# An antibody Fv against a Roseobacter DUF3223 protein

The target is a DUF3223 domain-containing protein from Roseobacter sp., or possibly one domain of it. The site is a largely polar surface of helices, loops and a short stretch of strand, with basic and acidic side chains close together.

Target sequence: MARKIPVTVGGIEYESKKDAIEHFKKMLNRYDIGDRVSAGDQAELHELVKRHPEAEARIGTGVESFSVRDGDFGTQCFSITRLDGTTQNFSFRACI

Starting Fv: VH: DVQLQESGPSLVKPSQTLSLTCSVTGDSISSRSWSWIRKFPGNRLEYMGFVRYSDYTFYNPSLKSRISITRDTSKNQYYLDLNSVTTEDTATYYCANRNLDYWGQGTLVTVSA VL: DIVLTQSPATLSVTPGNSVSLSCRASQSIHDQLHWYQQKSHESPRLLIKYANTLESGIPSRFSGSGSGTDFTLSINSVETEDFGMYFCQQNGDLPATFGGGTKLEIK

This is the structural model for those sequences.
Amino acid sequence: MARKIPVTVGGIEYESKKDAIEHFKKMLNRYDIGDRVSAGDQAELHELVKRHPEAEARIGTGVESFSVRDGDFGTQCFSITRLDGTTQNFSFRACI
Amino acid sequence: DVQLQESGPSLVKPSQTLSLTCSVTGDSISSRSWSWIRKFPGNRLEYMGFVRYSDYTFYNPSLKSRISITRDTSKNQYYLDLNSVTTEDTATYYCANRNLDYWGQGTLVTVSA
Amino acid sequence: DIVLTQSPATLSVTPGNSVSLSCRASQSIHDQLHWYQQKSHESPRLLIKYANTLESGIPSRFSGSGSGTDFTLSINSVETEDFGMYFCQQNGDLPATFGGGTKLEIK
Repeated sequence: MARKIPVTVGGIEYESKKDAIEHFKKMLNRYDIGDRVSAGDQAELHELVKRHPEAEARIGTGVESFSVRDGDFGTQCFSITRLDGTTQNFSFRACI
Repeated sequence: DVQLQESGPSLVKPSQTLSLTCSVTGDSISSRSWSWIRKFPGNRLEYMGFVRYSDYTFYNPSLKSRISITRDTSKNQYYLDLNSVTTEDTATYYCANRNLDYWGQGTLVTVSA
Repeated sequence: DIVLTQSPATLSVTPGNSVSLSCRASQSIHDQLHWYQQKSHESPRLLIKYANTLESGIPSRFSGSGSGTDFTLSINSVETEDFGMYFCQQNGDLPATFGGGTKLEIK
């Protein structure tokens, strides 16, 4: 049996990378394109986006809010609305 | 104002396909996800599934082999087909957006010989 | 599927009094719980989204609380138009599911 490597996002520990991926995949799929995510989910996404390899560039001027927008290949993707009003998609998988 | 209206037969015989139309006015269906829900006698609600842009669908596993949800963006309509119905499919059928904050009036469909 | 258990099944109340309705989820759904009212011969009407956010146009006597598995809808000073069915609904996992409902009726 393959060894599981825990992942911690904010104060929440997932037993494996797969478990974390499934959690955020379920979160993303709660929403329709154009929706702003709930206050509770935004708190988790604030912690998640800091883990992105290019977090500084993605966050830019700062995060005002999170929403769901069009992703690649007809998929959905989380998006940052920055403090300066610009928007930036990011992959939750890249943050894990 | 976004409005949804169900239309279709009120009586369907067992083993036939139940087919309903939802007509949407006040917004384009092409950019959002659209759902079907049914309410059985006795007030039990069941989420049936949704269709979204690019024709991606989700179906409740309890219905997966029998259900089809499609759309026609040129008519601003989406559709429910439920195959091989039985008397247990007698319910009021609602169309709604995926977030379930806009609902149609509902249409009672009775499955009876 | 996530099971939502609503209690009580029926709640009799005199207008002017306050009530609380319970919804319990079979597993944690965080804040992904919504409350609906349905009167006879009408479609469901969204009251509360994400456990505690009042929908636009809904009277402030309605409020929601809870997270995880235990959720409450409160109606402060029930009015005659409030009688009917109340359902909770979850989007924490697919498929979305509904509770069995609480009937609010005049005492």

Every structure and binding outcome described here is computed, and none is measured. Binder residues are marked VH or VL and numbered sequentially along each chain, without an antibody numbering scheme.

Each mutant is made from and compared with the reference, the best design so far, which is initially the starting Fv. Its mutations are carried forward only if predicted binding improves.

## Around target K26, R30 and S38

VL G92 grazes target R30, while VL D93 lies against target K26 and forms a salt bridge with it. If you tried VL G92→S with VL D93→A, what would you anticipate for binding?

A predicted decline. The mutant has no reliable modelled position on the target. Losing the salt bridge is a plausible cause, but the two mutations cannot be judged separately.

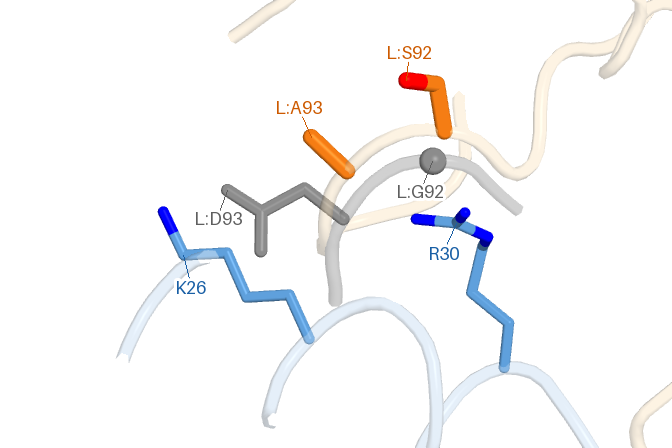
VL G92→S and VL D93→A beside target K26 and R30, with old side chains gray, new ones orange and target residues blue. Throughout, dashed lines are the polar contacts of just the one model drawn; a bond that most other predictions lack is treated as absent in the text.

The ring of VL Y50 rests on target S38. Is the VL Y50→M mutant a stronger binder?

No, it is predicted to be weaker. Its contacts are uncertain, but a flexible methionine probably replaces the broad, flat face of tyrosine poorly.

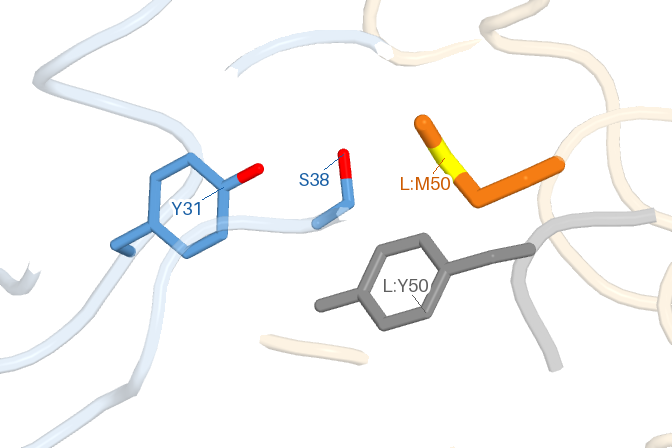
VL Y50→M beside target Y31 and S38.

Will the target be bound less tightly after VL D93→W, which puts a large aromatic group in place of the acid paired with target K26?

Yes, less tightly, by prediction. No dependable arrangement of the complex emerges. Tryptophan could lie along a lysine side chain, but it cannot supply the negative charge that seems to matter here.

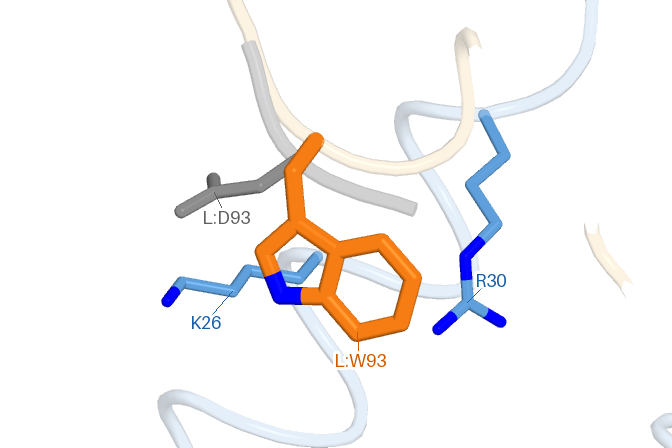
VL D93→W, laid onto the reference pose, with target K26 and R30.

## The backbone and side chains of target N29 to Y31

VH R98 hydrogen-bonds to the backbone of target N29 and Y31, and VL G92 just reaches target R30. Does VH R98→K with VL G92→K make the association less stable?

Yes, the modelled association becomes less stable, and its geometry is unresolved. Lysine keeps arginine's charge but lacks the flat, forked group suited to bridging backbone carbonyls. A lysine near target R30 might also be repelled, so either mutation could be responsible.

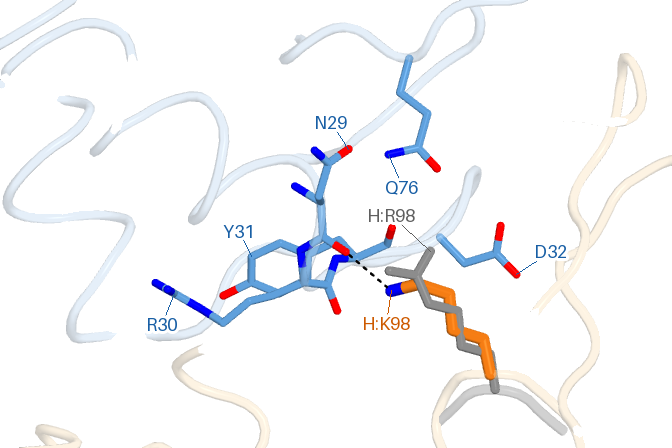
VH R98→K among target N29, R30, Y31, D32 and Q76.

VL N91 also has a glancing contact with target R30. What would you expect from VL N91→Q together with VH R98→W, which replaces the arginine bonded to the target backbone?

A decline in predicted binding. The new side chains cannot be placed with confidence. A rigid tryptophan is unlikely to reproduce arginine's hydrogen bonds, though the longer glutamine may share the blame.

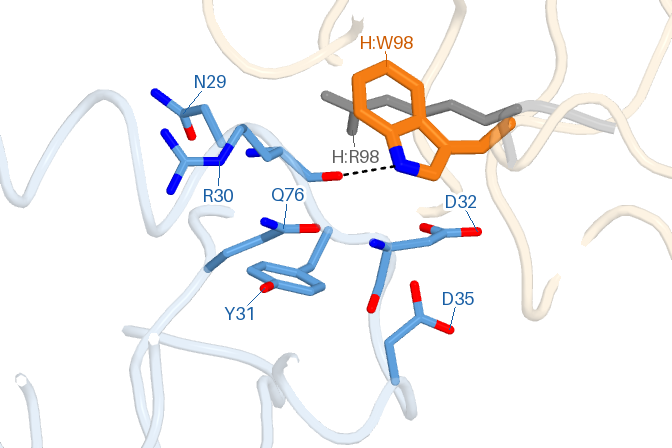
VH R98→W with target N29 to D32, D35 and Q76.

VL Q32 sits against target R30. Does VL Q32→P give a stronger binder?

No, a weaker one is predicted, with no clear binding mode. Proline removes the polar amide and restricts the backbone, so it may both give up the contact and distort CDR-L1.

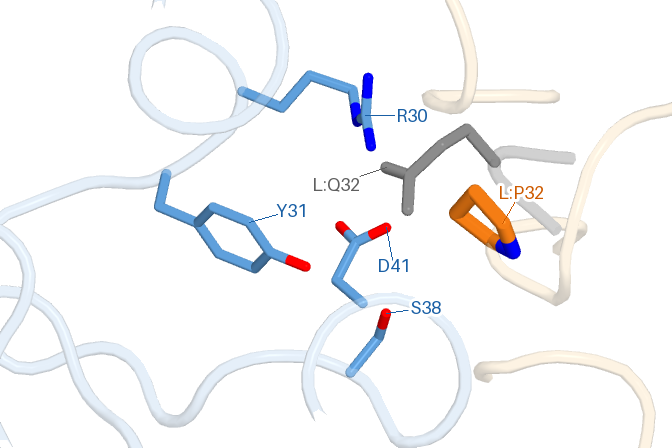
VL Q32→P near target R30, Y31, S38 and D41.

## Across the site, from target Q76 to K26

VH R52 lies against target Q76 and hydrogen-bonds to it, while VL Y50 covers target S38. Will the target be held less tightly after VH R52→S and VL Y50→L?

Yes, the predicted hold is looser. The model leaves the contacts in doubt. Serine is probably too short to reach target Q76, and leucine lacks a flat ring, but their separate costs are unknown.

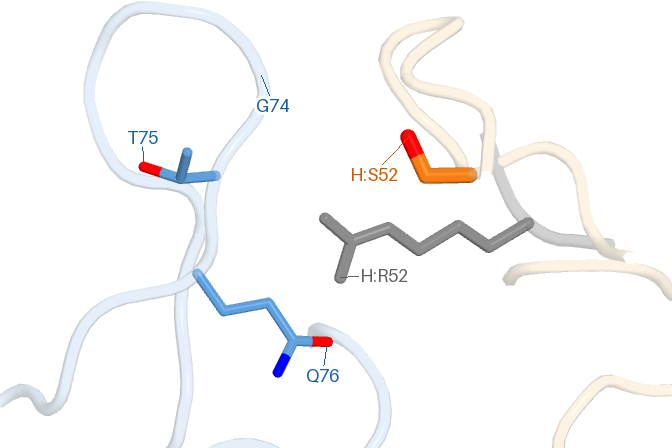
VH R52→S beside target G74, T75 and Q76.

Does VL G92→T, which adds a side chain where glycine only brushes target R30, make the association less stable?

Yes, computed stability falls. There is no trustworthy pose to explain why. Threonine branches right next to the backbone, which may suit this part of CDR-L3 poorly while offering the target arginine little surface.

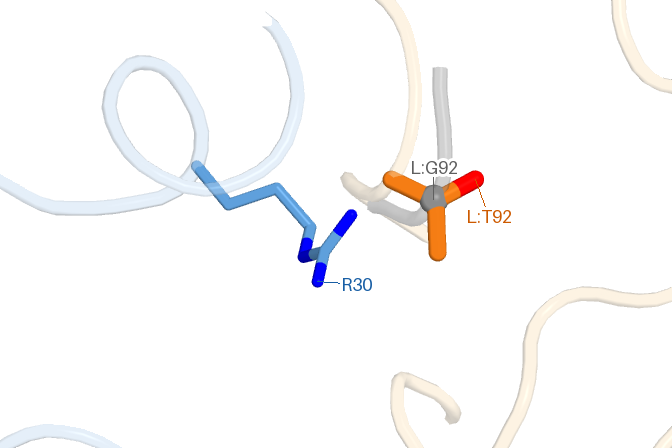
VL G92→T beside target R30.

VL Y50 leans on target S38, and VL N91 skims target R30. If you tried VL Y50→F with VL N91→D, what outcome would you anticipate?

A decline, according to the prediction, and the binder's placement becomes uncertain. Keeping the ring and adding an acid near an arginine is not enough in this pair. The missing hydroxyl could matter, as could the cost of partly burying a new charge.

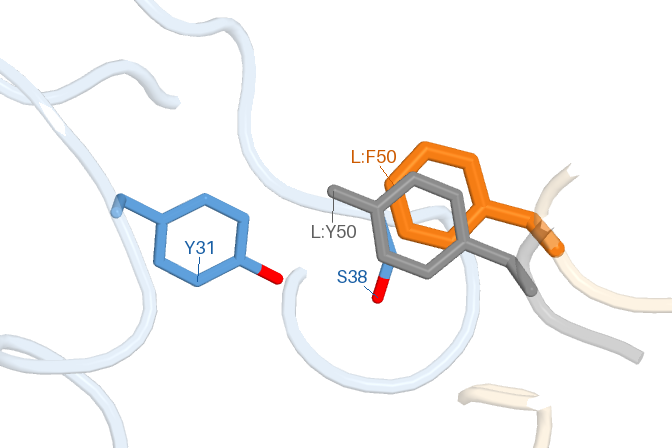
VL Y50→F with target Y31 and S38.

VH Y53 makes a nonpolar contact with target I33. Is the VH Y53→I mutant a stronger binder?

No, it is modelled as weaker, without a well-defined interface. Being hydrophobic appears insufficient here. Isoleucine may have an awkward shape for this spot, and its side chain cannot hydrogen-bond to the polar groups nearby.

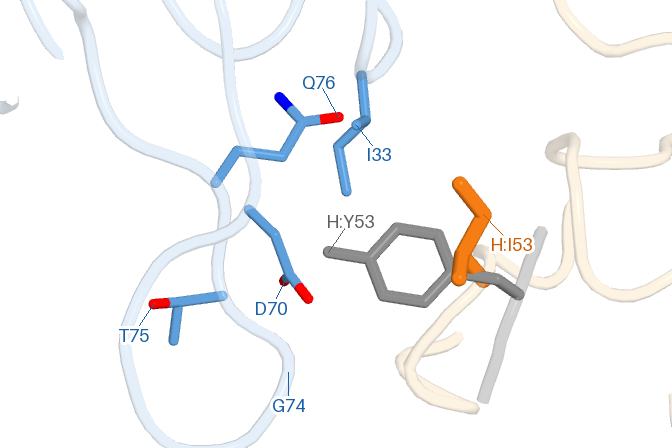
VH Y53→I among target I33, D70, G74, T75 and Q76.

Will the target be bound less tightly after VL Q32→E, which turns the amide lying against target R30 into an acid?

Yes, less tightly in the prediction, which does not settle on a pose. An acid looks like a natural partner for arginine, but target D41 is also close and may repel it. Glutamate also loses glutamine's ability to donate side-chain hydrogen bonds.

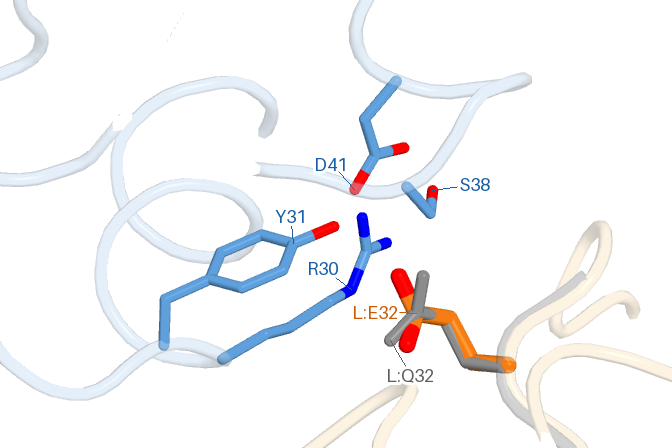
VL Q32→E, laid onto the reference pose, with target R30, Y31, S38 and D41.

Does VL D93→T, a small polar replacement for the salt-bridge partner of target K26, destabilize the association?

Yes, the association is predicted to be less stable, and the new contacts cannot be read reliably. Alanine, tryptophan and threonine differ widely but all remove the charge, which points to the salt bridge as the common loss.

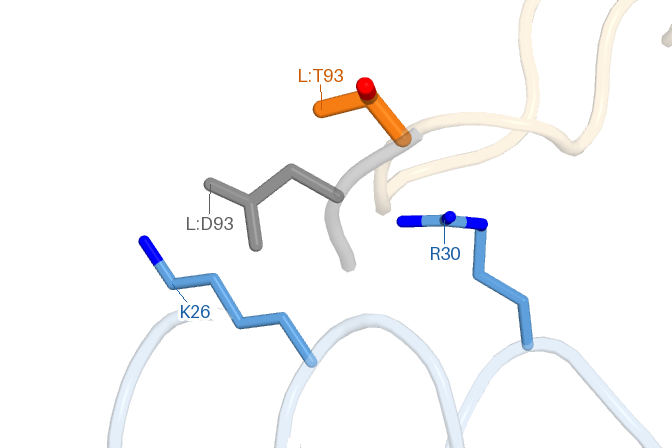
VL D93→T beside target K26 and R30.

## The rim at target G74 and the surface around R30

VH Y56, in CDR-H2, has no consistent contact with the target. What would you anticipate from VH Y56→I?

An improvement in predicted binding, so this mutant becomes the reference. The isoleucine lightly touches target G74, while elsewhere VL D93 loses its close packing against target K26. These contacts do not explain the gain, which may come from a subtle change in how the loop sits.

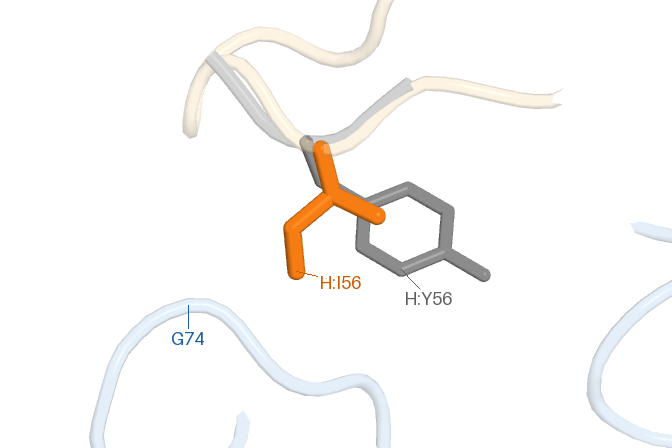
VH Y56→I beside target G74.

In this reference, VL Y50 rests against both target Y31 and S38. Is the VL Y50→R mutant a stronger binder?

No, it is predicted to be far weaker, and no convincing complex is found. Arginine probably sacrifices the ring's packing and brings a charge to a contact made with uncharged residues. Every replacement of this tyrosine, alone or paired, has accompanied a decline.

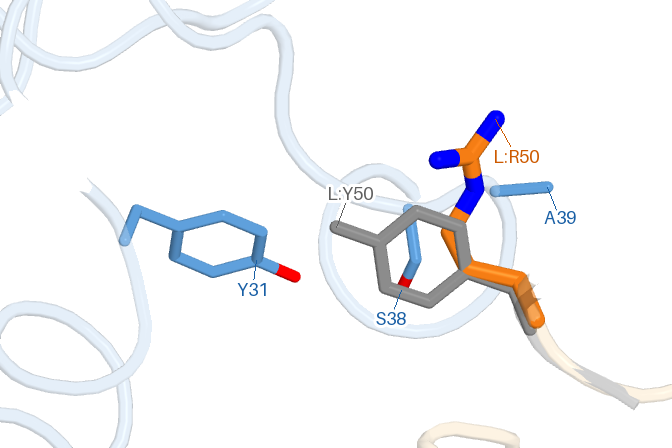
VL Y50→R, laid onto the reference pose, with target Y31, S38 and A39.

VL G92 still makes only marginal contact with target R30. Will the target be bound less tightly after VL G92→Y?

No, more tightly, by prediction, and the mutation joins VH Y56→I in the reference. The tyrosine packs against target R30, and neighboring VL N91 gains a hydrogen bond to that residue's backbone. An aromatic face can lie along an arginine, which may be why tyrosine helps where threonine, and the pairs containing serine or lysine, do not.

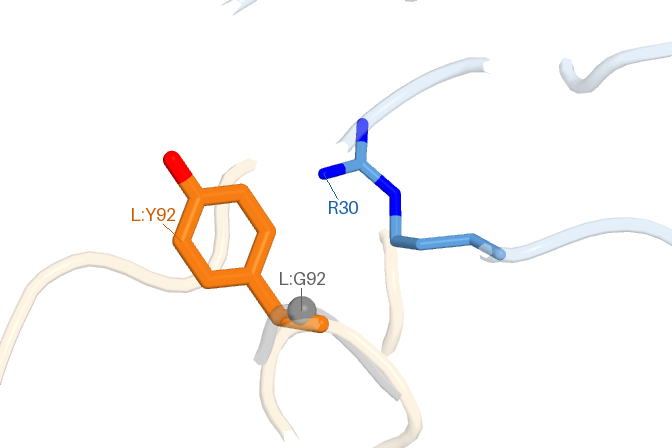
VL G92→Y beside target R30.

## From target I33 to the acidic helix

Does VH Y53→N, which swaps the ring against target I33 for a small amide, make the association less stable?

No, predicted stability is about the same, and the reference keeps its tyrosine. The asparagine hydrogen-bonds to the backbone of target G74, as VH R52 now does too. These bonds plausibly offset the lost packing, a trade that an isoleucine side chain cannot make.

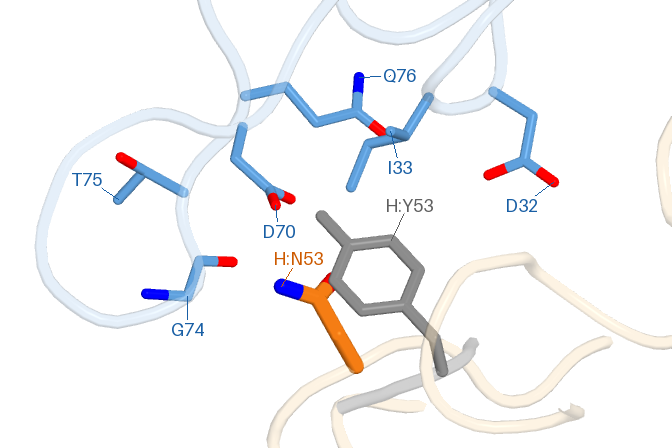
VH Y53→N among target D32, I33, D70, G74, T75 and Q76.

VL D31 hydrogen-bonds to target S38 and the backbone of target G40, but sits near the like charge of target D41. What would you expect from VL D31→M combined with VH Y53→N, again replacing the ring on target I33?

A predicted decline. The methionine finds no lasting contact, the asparagine only grazes target D32 and I33, and the binder shifts. VH R52 gains a salt bridge to target D32 and hydrogen bonds to the backbone of target N29 and Y31. However, VH N99 loses its hydrogen bond to target D35, and VL Q32 loses those to target S38 and D41. Since VH Y53→N alone is about neutral, the likely cause is removing VL D31, whose bonds seem to hold the binder in register.

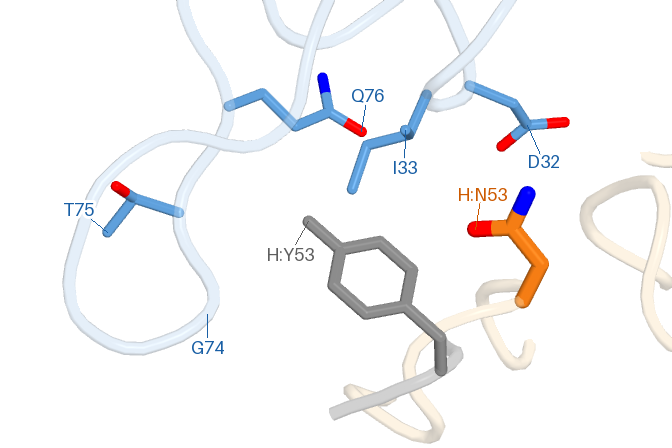
VH Y53→N in the double mutant, with target D32, I33, G74, T75 and Q76.

VL H30 is in faint contact with target H23 and E44, and VL T53 has no regular partner on the target. Do VL H30→K and VL T53→E together make a stronger binder?

Yes, a stronger one is predicted, and both mutations enter the reference. The lysine forms salt bridges with target D41 and E44, despite lying near the positive target R30, while the glutamate merely brushes target A39. The new charge pairs are a plausible explanation, but neither mutation is tested alone.

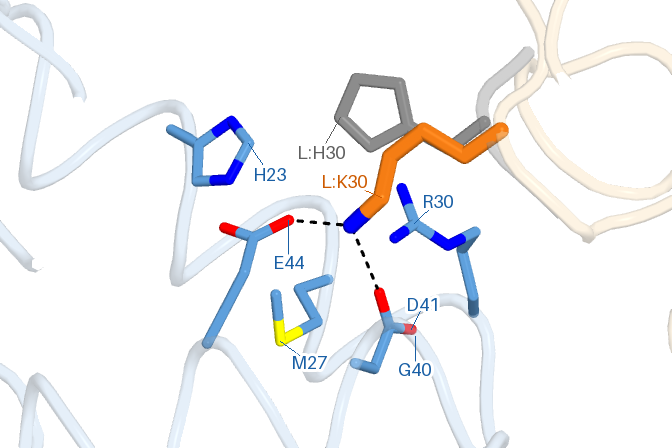
VL H30→K among target H23, M27, R30, G40, D41 and E44.

## The whole interface

The best design carries VH Y56→I, VL G92→Y, VL H30→K and VL T53→E. It is predicted to bind far better than the starting Fv, and its interface is modelled with confidence.

Final Fv: VH: DVQLQESGPSLVKPSQTLSLTCSVTGDSISSRSWSWIRKFPGNRLEYMGFVRYSDITFYNPSLKSRISITRDTSKNQYYLDLNSVTTEDTATYYCANRNLDYWGQGTLVTVSA VL: DIVLTQSPATLSVTPGNSVSLSCRASQSIKDQLHWYQQKSHESPRLLIKYANELESGIPSRFSGSGSGTDFTLSINSVETEDFGMYFCQQNYDLPATFGGGTKLEIK

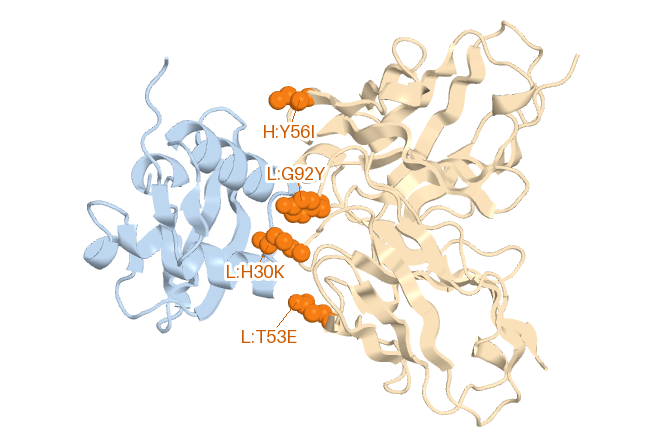
The final complex, with the target pale blue, the binder pale orange and side chains that differ from the start as orange spheres.

What does this target want from a binder?

On VL, the predictions favor charges matched to their immediate neighbors: an acid at VL 93 for target K26 and, probably, a lysine at VL 30 for target D41 and E44. They favor tyrosines at VL 50, against target Y31 and S38, and at VL 92, against target K26 and R30. VL D31 and the neutral amide of VL Q32 supply hydrogen bonds around target S38.

On VH, the favored design relies mostly on hydrogen bonds: VH S33 to target D32, VH N99 to target D35, VH R52 to target Q76 and VH R98 to the backbone of target N29. The first two are never mutated, and the arginines change only in pairs, so their individual worth is uncertain. VH 53 accepts tyrosine or asparagine, both able to hydrogen-bond, and VH 56 does better with isoleucine than tyrosine for unclear reasons.

The predictions argue against removing the acids at VL 31 and VL 93, placing proline or glutamate at VL 32, and using threonine at VL 92 or isoleucine at VH 53. They argue most strongly against replacing VL Y50 with arginine.